Q: The target is the flagellar assembly factor FliW from Planctomycetota: MEQKKMETLKTEKLGELGYNKEDIIRFEDGIVGYEELKQFILVNFPDCRPFEWLVSVDNPLVALPVINPVPLFTDYDPLKKIDDVSALEMGNKEKVEIFCIVNIGDDASNVTINLKGPILVNMINNKGKQFVLTDDYYALHYPLVQKNA

The starting minibinder is: DFERIVKFGIGLLEAAEEVDDEQDKEIIKELVRVNVFLLKKQSKNLKEDAKELLKKYEEKEKETDDENKKEIAEAAKEDLRDLLKEIEEKEKKQ

This is the structural model for those sequences.
């Protein structure tokens, strides 16, 4: 008989969070700017859908807002642009989710989404990797809201 | 902090005036939900801060003839009223 152990994470931005060790997503290369942080959880709050939060269990001061870009940007298909997904240890037909970091900042007029650096997560084995798309087609600081030209 | 929440929330109204697309307006409403969520998670005086932010949106809605600003302000007020109702219900269960 094995008891499931709930871990607790005290974050500055999101308060106290519960998680299971099985929910940890491993990033062998970290995330750009946080290369030393290898373990994250992905937290969903109904109150702030569709935004989710990628929270470091190693440094809970780091909580990154992310969003799945595919419903918002119908021509966005990073899997066609990535040369090597072997780091995700993808099987025959795996469940890969795509997330992009949103920079919310202090200024509502400058909310951006990083379409150049998609984060892919294999939801079967919880391996994650941030890729950097090599062509200039996608912007690093793409405006989330399109202003009138 | 509360001043940052207010600045960001008012900035979303300014952004609404600059957009024509229904999808962009929905994204702004989603950002309003995130801003209210952050208020809920970070405020030290949540009930008072929610009432003050609600009042600021009421003032901004009256100041404008822009229909997009009115739409976003109404969405923001609805989110804040729901938050205040949640707070009051928790107080009654004590």
């Amino acid at each position: 008989m094995e008891q499931k152990k709930m871990e607790t994470l005290k974050t500055e931005k999101l308060g106290e969070l519960g998680y299971n060790k099985e929910d940890i997503i491993r990033f062998e290369d970290g995330i750009v700017g946080y290369e030393e942080l290898k373990q994250f959880i992905l937290v969903n709050f109904p109150d702030c859908r569709p935004f989710e939060w990628l929270v470091s269990v190693d440094n809970p001061l780091v909580a990154l807002p992310v969003i799945n870009p595919v419903p918002l940007f119908t021509d966005y298909d990073p899997l066609k642009k990535i040369d090597d997904v072997s780091a995700l240890e993808m099987g025959n037909k795996e469940k890969v989710e795509i997330f992009c970091i949103v920079n919310i900042g202090d200024d509502a007029s400058n909310v951006t989404i990083n379409l150049k650096g998609p984060i892919l997560v294999n939801m079967i084995n919880n391996k994650g990797k941030q890729f950097v798309l090599t062509d200039d087609y996608y912007a690093l600081h793409y405006p989330l809201v399109q202003k009138n030209a | 902090d509360f001043e940052r929440i207010v600045k960001f929330g008012i900035g979303l109204l300014e952004a609404a005036e600059e957009v024509d697309d229904e999808q962009d307006k929905e994204i702004i409403k989603e950002l309003v939900r995130v801003n209210v969520f952050l208020l809920k998670k970070q405020s030290k005086n949540l009930k008072e801060d929610a009432k003050e932010l609600l009042k600021k949106y009421e003032e901004k809605e009256k100041e404008t003839d822009d229909e997009n600003k009115k739409e976003i302000a109404e969405a923001a007020k609805e989110d804040l009223r729901d938050l205040l109702k949640e707070i009051e219900e928790k107080e009654k269960k004590q």

A: All structures and binding effects here are model predictions, and experiments might show otherwise.

Q: The first trial is F37Y, in the binder's second helix. F37 rests against target L14, F45, D47, C48 and W53. What happens?

A: Predicted binding is far weaker, and the binder cannot be placed reliably. This largely hydrophobic pocket may have no room or hydrogen-bond partner for the added hydroxyl.

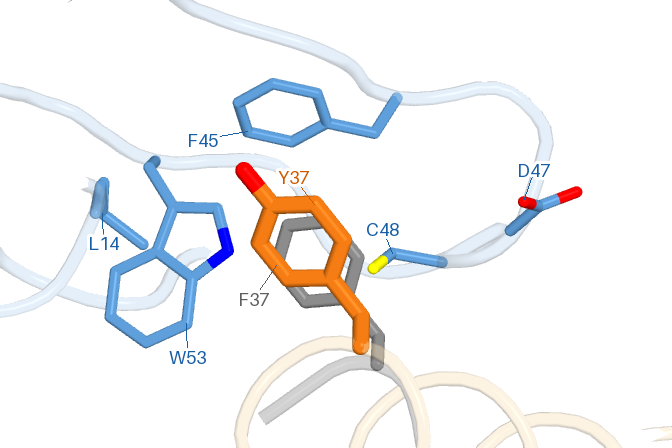
F37Y beside target L14, F45, D47, C48 and W53, with the old side chain gray, the new one orange and target residues blue. Dashes in these pictures mark polar contacts in a single prediction; only those that persist from model to model count as bonds in the text.

Q: What about E30I, where the second helix meets target P50?

A: Predicted affinity increases, and this design becomes the parent, the best so far and the basis for further mutations. I30 adds target F51, while binder R33 gains target D47 and C48. A nonpolar side chain probably suits these rings better than a carboxylate.

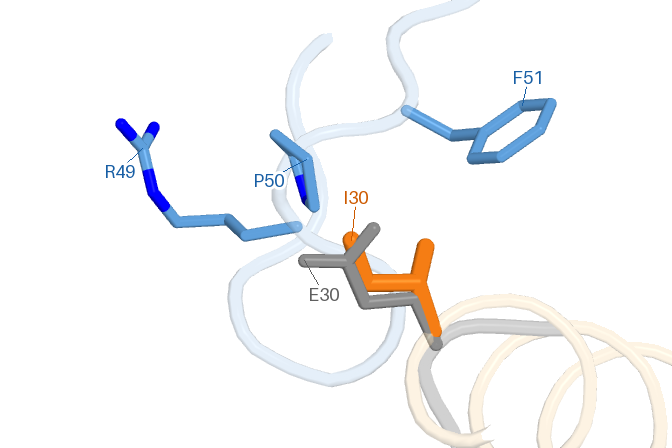
E30I with target R49, P50 and F51.

Q: Nearby, binder I27 touches target L72, L144 and V145. How does I27V fare?

A: It scores level with the parent, which stays. Valine loses L72 but keeps the others, so that contact seems dispensable.

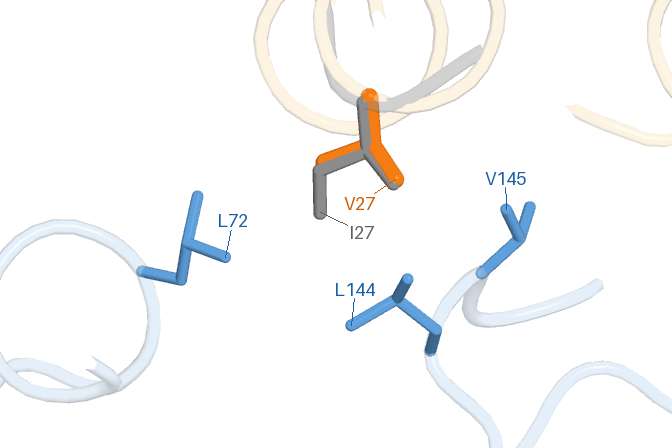
I27V with target L72, L144 and V145.

Q: Next is E18Q+L38M. First-helix E18 touches target K147 and hydrogen-bonds through its backbone to N148; second-helix L38 meets target W53.

A: Predicted affinity hardly changes, and neither is kept. Q18 loses K147 but retains a backbone bond to N148, and M38 still covers W53, which may be enough.

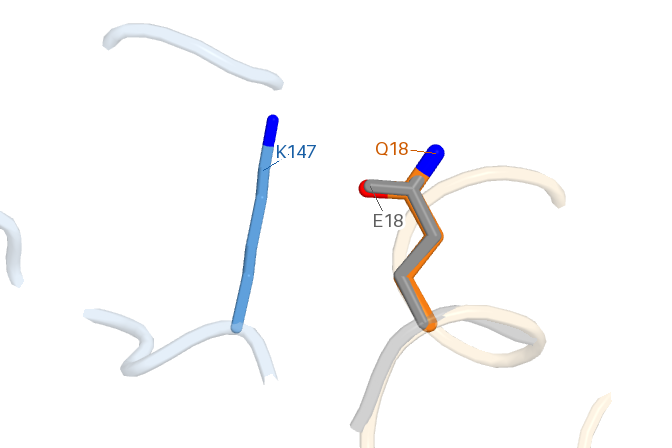
E18Q with target K147.

Q: Binder Q23 lies against target L72 and hydrogen-bonds to its backbone. What does Q23E do?

A: Predicted binding is about the same, so the parent stands. E23 has no lasting target contact, suggesting that this bond contributes little.

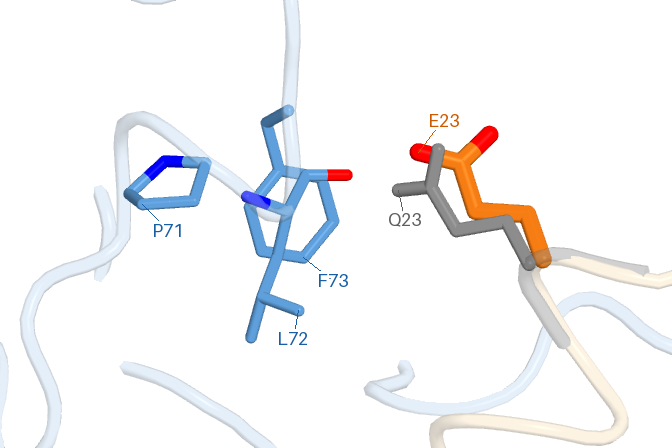
Q23E with target P71, L72 and F73.

Q: And R4M+L31P? First-helix R4 forms a salt bridge with target D106, and second-helix L31 contacts target F51, V111 and L144.

A: The pair is predicted to destabilize the complex greatly. M4 touches D106 without the charge pairing, and P31 keeps only L144. Binder D24, I27 and R33 also lose contacts. Proline may distort the helix, though the mutations are not separated.

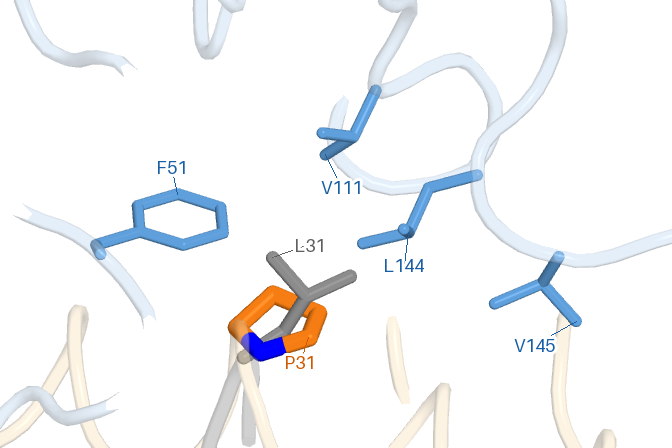
L31P with target F51, V111, L144 and V145.

Q: Q23Y+L31P alters that same leucine and the binder glutamine bonded to target L72. The result?

A: It scores far below the parent. Y23 keeps the backbone bond, but P31 again holds only L144, and binder D24 and I27 lose target Q146 and V145, respectively. Proline, common to both trials, is the likely cause.

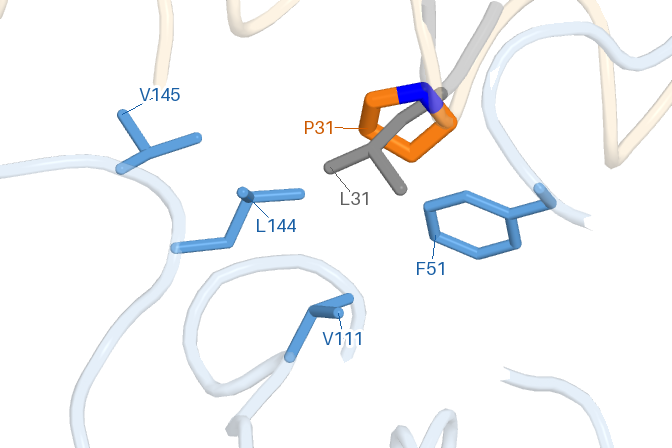
L31P with target F51, V111, L144 and V145.

Q: How about V34H+Q42N in the second helix? V34 touches target F51, and Q42 grazes target K13.

A: Predicted affinity decreases sharply. H34 reaches F51 and W53, and N42 remains marginal, but binder E18, D24 and I27 lose contacts with the target's tail. A polar ring among these aromatics may shift the binder, although histidine is not tested alone.

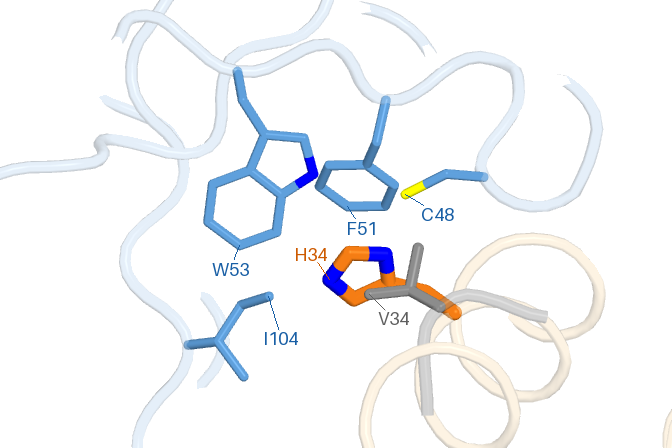
V34H with target C48, F51, W53 and I104.

Q: In R33G+F37Y, binder R33 touches target D47 and C48 and bonds to the R49 backbone, while F37 fills its pocket. What follows?

A: Predicted binding is much weaker, with no dependable placement. Glycine could loosen the helix, but F37Y alone already does comparable harm.

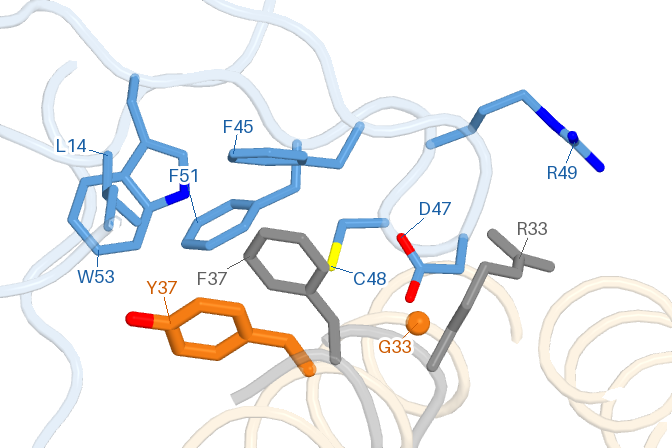
R33G+F37Y with target D47, C48, R49 and W53.

Q: Then D24E+L31F. Binder D24 contacts target V145 and Q146, bonding to the latter's backbone; L31 meets target F51, V111 and L144.

A: Predicted affinity is far lower. F31 adds target V102 and I104, but E24 loses V145 and the hydrogen bond, and binder E18 and I27 also lose tail contacts. Either larger side chain might push the tail away.

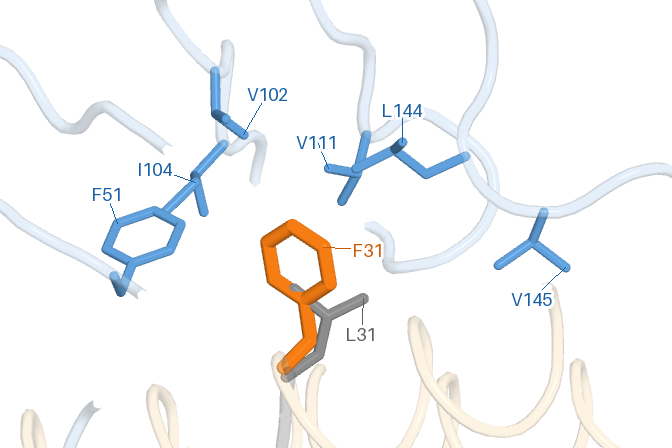
L31F with target F51, V102, I104, V111 and L144.

Q: In the first helix, F8 sits against target I104, D107, A108 and V111. Does F8Y matter?

A: Predicted affinity is essentially unchanged, and the parent stays. Y8 bonds to the I104 backbone and gains D106 but loses V111, perhaps an even trade.

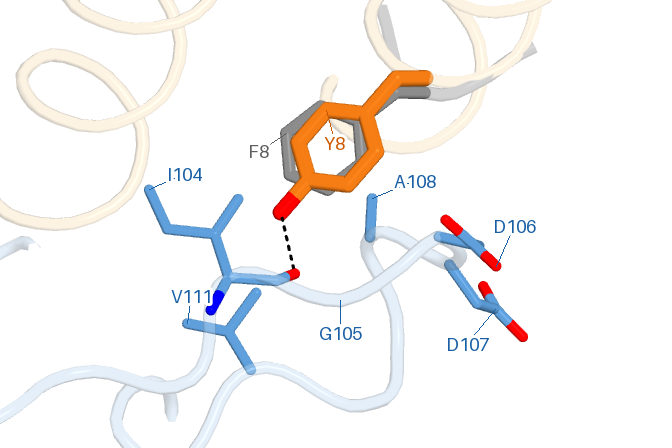
F8Y with target I104, D106, D107, A108 and V111.

Q: What of R33K+F37Y, changing the binder arginine along target D47 to R49 and the phenylalanine beside W53?

A: It scores far below the parent, again without a trustworthy bound structure. Keeping the positive charge brings no rescue, and tyrosine probably dominates.

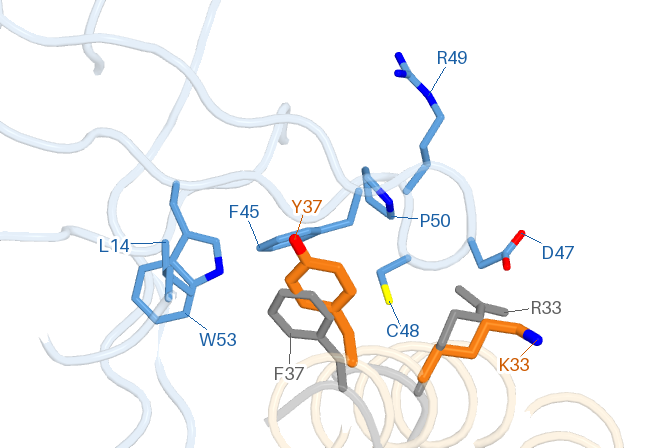
R33K+F37Y with target D47, C48, R49 and W53.

Q: Now D20S+D24N. D20, in the loop between the first two helices, hydrogen-bonds to target N148; D24 holds target V145 and Q146.

A: Predicted binding is stronger, making this the parent. S20 keeps a bond to N148 and adds one through its backbone. N24 preserves the aspartate's contacts, though binder I27 loses V145. Neutral polar groups may be easier to bury here, but neither mutation earns the credit alone.

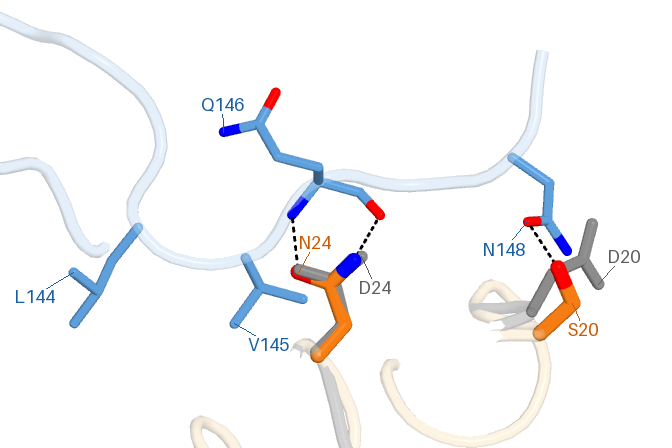
D20S+D24N with target L144, V145, Q146 and N148.

Q: Binder R4 and K40 form salt bridges with target D106 and D47, respectively. How does R4H+K40V do?

A: Predicted affinity decreases. H4 merely touches D106, V40 makes no stable contact, and binder R33 and F37 lose D47, with R33 also leaving C48. Charge pairing probably helps at one or both sites.

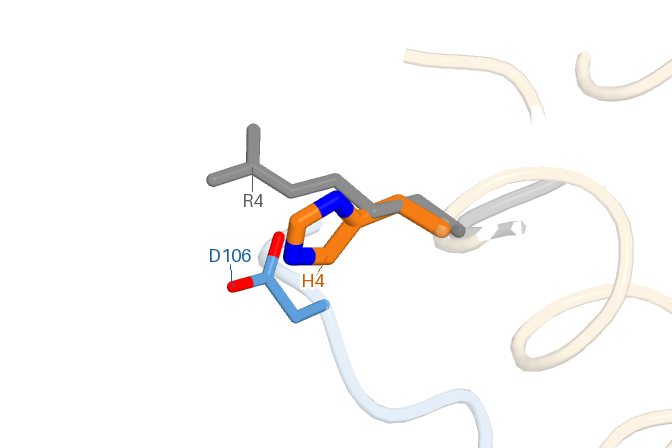
R4H with target D106.

Q: And I30W+V34M? Binder I30 lies on target P50 and F51, and V34 on F51.

A: Together they are predicted to stabilize the complex, giving a new parent. W30 extends to target I67 and L72, while binder I27 gives up L72. M34 adds target C48 and W53. Fuller hydrophobic coverage is the likely reason, with each share unknown.

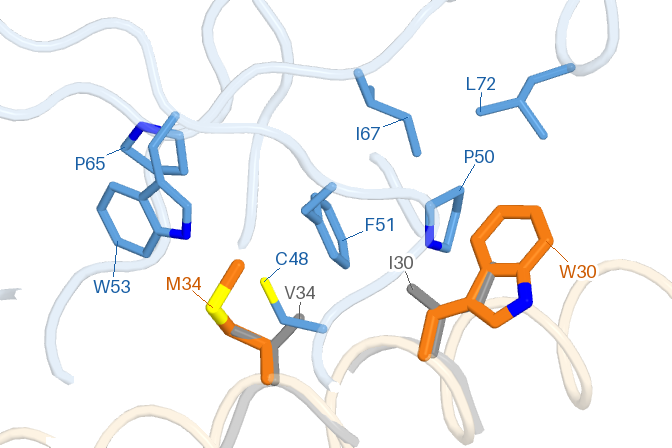
I30W+V34M with target C48, P50, F51, W53, I67 and L72.

Q: What does Q23K do to the binder's bond with the target L72 backbone?

A: Predicted affinity holds steady, so it is not adopted. K23 keeps the bond and leans on L72. With glutamate also tolerated, this position seems indifferent to charge.

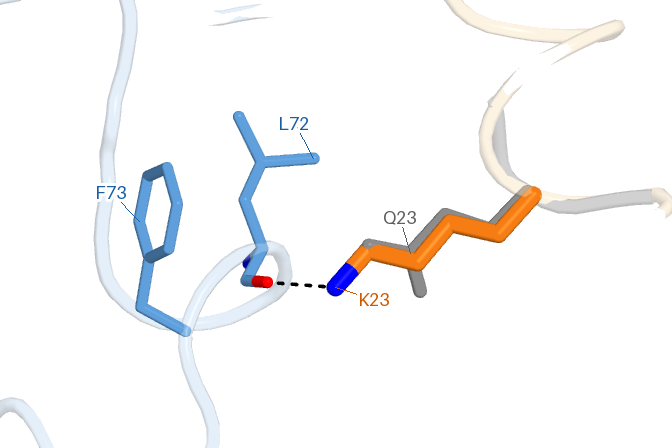
Q23K with target L72 and F73.

Q: Consider L12Q+F37I. First-helix L12 touches target A108, and F37 occupies the pocket lined by target L14, F45, D47, C48 and W53.

A: Predicted binding is weaker. Q12 bonds to the A108 backbone, but I37 misses L14 and W53. Binder Q42 gains target K13, while F8 loses D107, R33 its backbone bond and K40 its salt bridge. Isoleucine probably underfills the pocket, though L12Q may contribute.

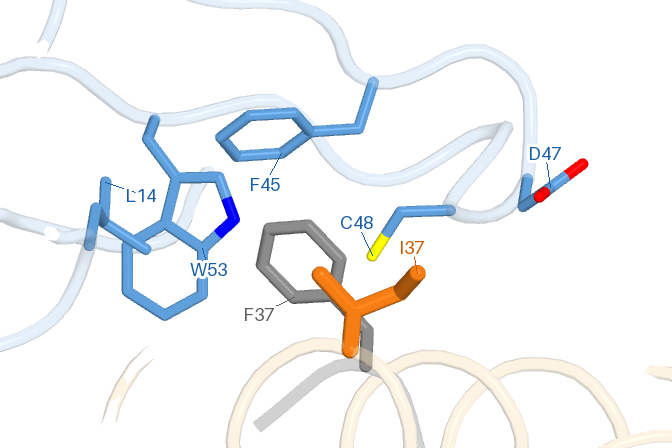
F37I with target L14, F45, D47, C48 and W53.

Q: Which design is best overall?

A: The one carrying D20S+D24N+E30W+V34M, which scores far above the start and has a confidently predicted interface: DFERIVKFGIGLLEAAEEVSDEQNKEIIKWLVRMNVFLLKKQSKNLKEDAKELLKKYEEKEKETDDENKKEIAEAAKEDLRDLLKEIEEKEKKQ

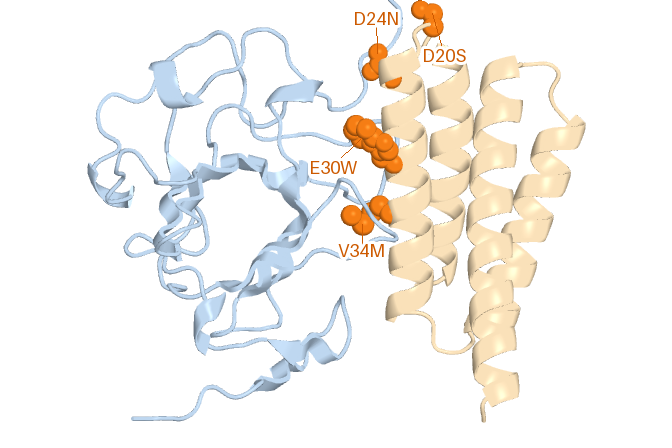
The final complex, with the target pale blue, the binder pale orange and side chains that differ from the start as orange spheres.

Q: What does this target want from a binder?

A: The predictions favor an unbroken second helix with a hydrophobic face: phenylalanine at 37, leucine at 31, and tryptophan at 30 together with methionine at 34, covering the target surface around P50, F51 and W53. Binder position 8 accepts either phenylalanine or tyrosine against target I104 and A108.

At the edges, they favor serine at 20 together with asparagine at 24, hydrogen-bonding to the target's tail, and retaining binder R4 and K40 opposite target D106 and D47. Binder position 23 is permissive, and 18, 27 and 38 tolerate conservative changes.

They argue most clearly against tyrosine at 37, followed by proline at 31. Isoleucine at 37, histidine at 34, phenylalanine at 31 and glutamate at 24 are also suspect, though each appears only alongside another mutation.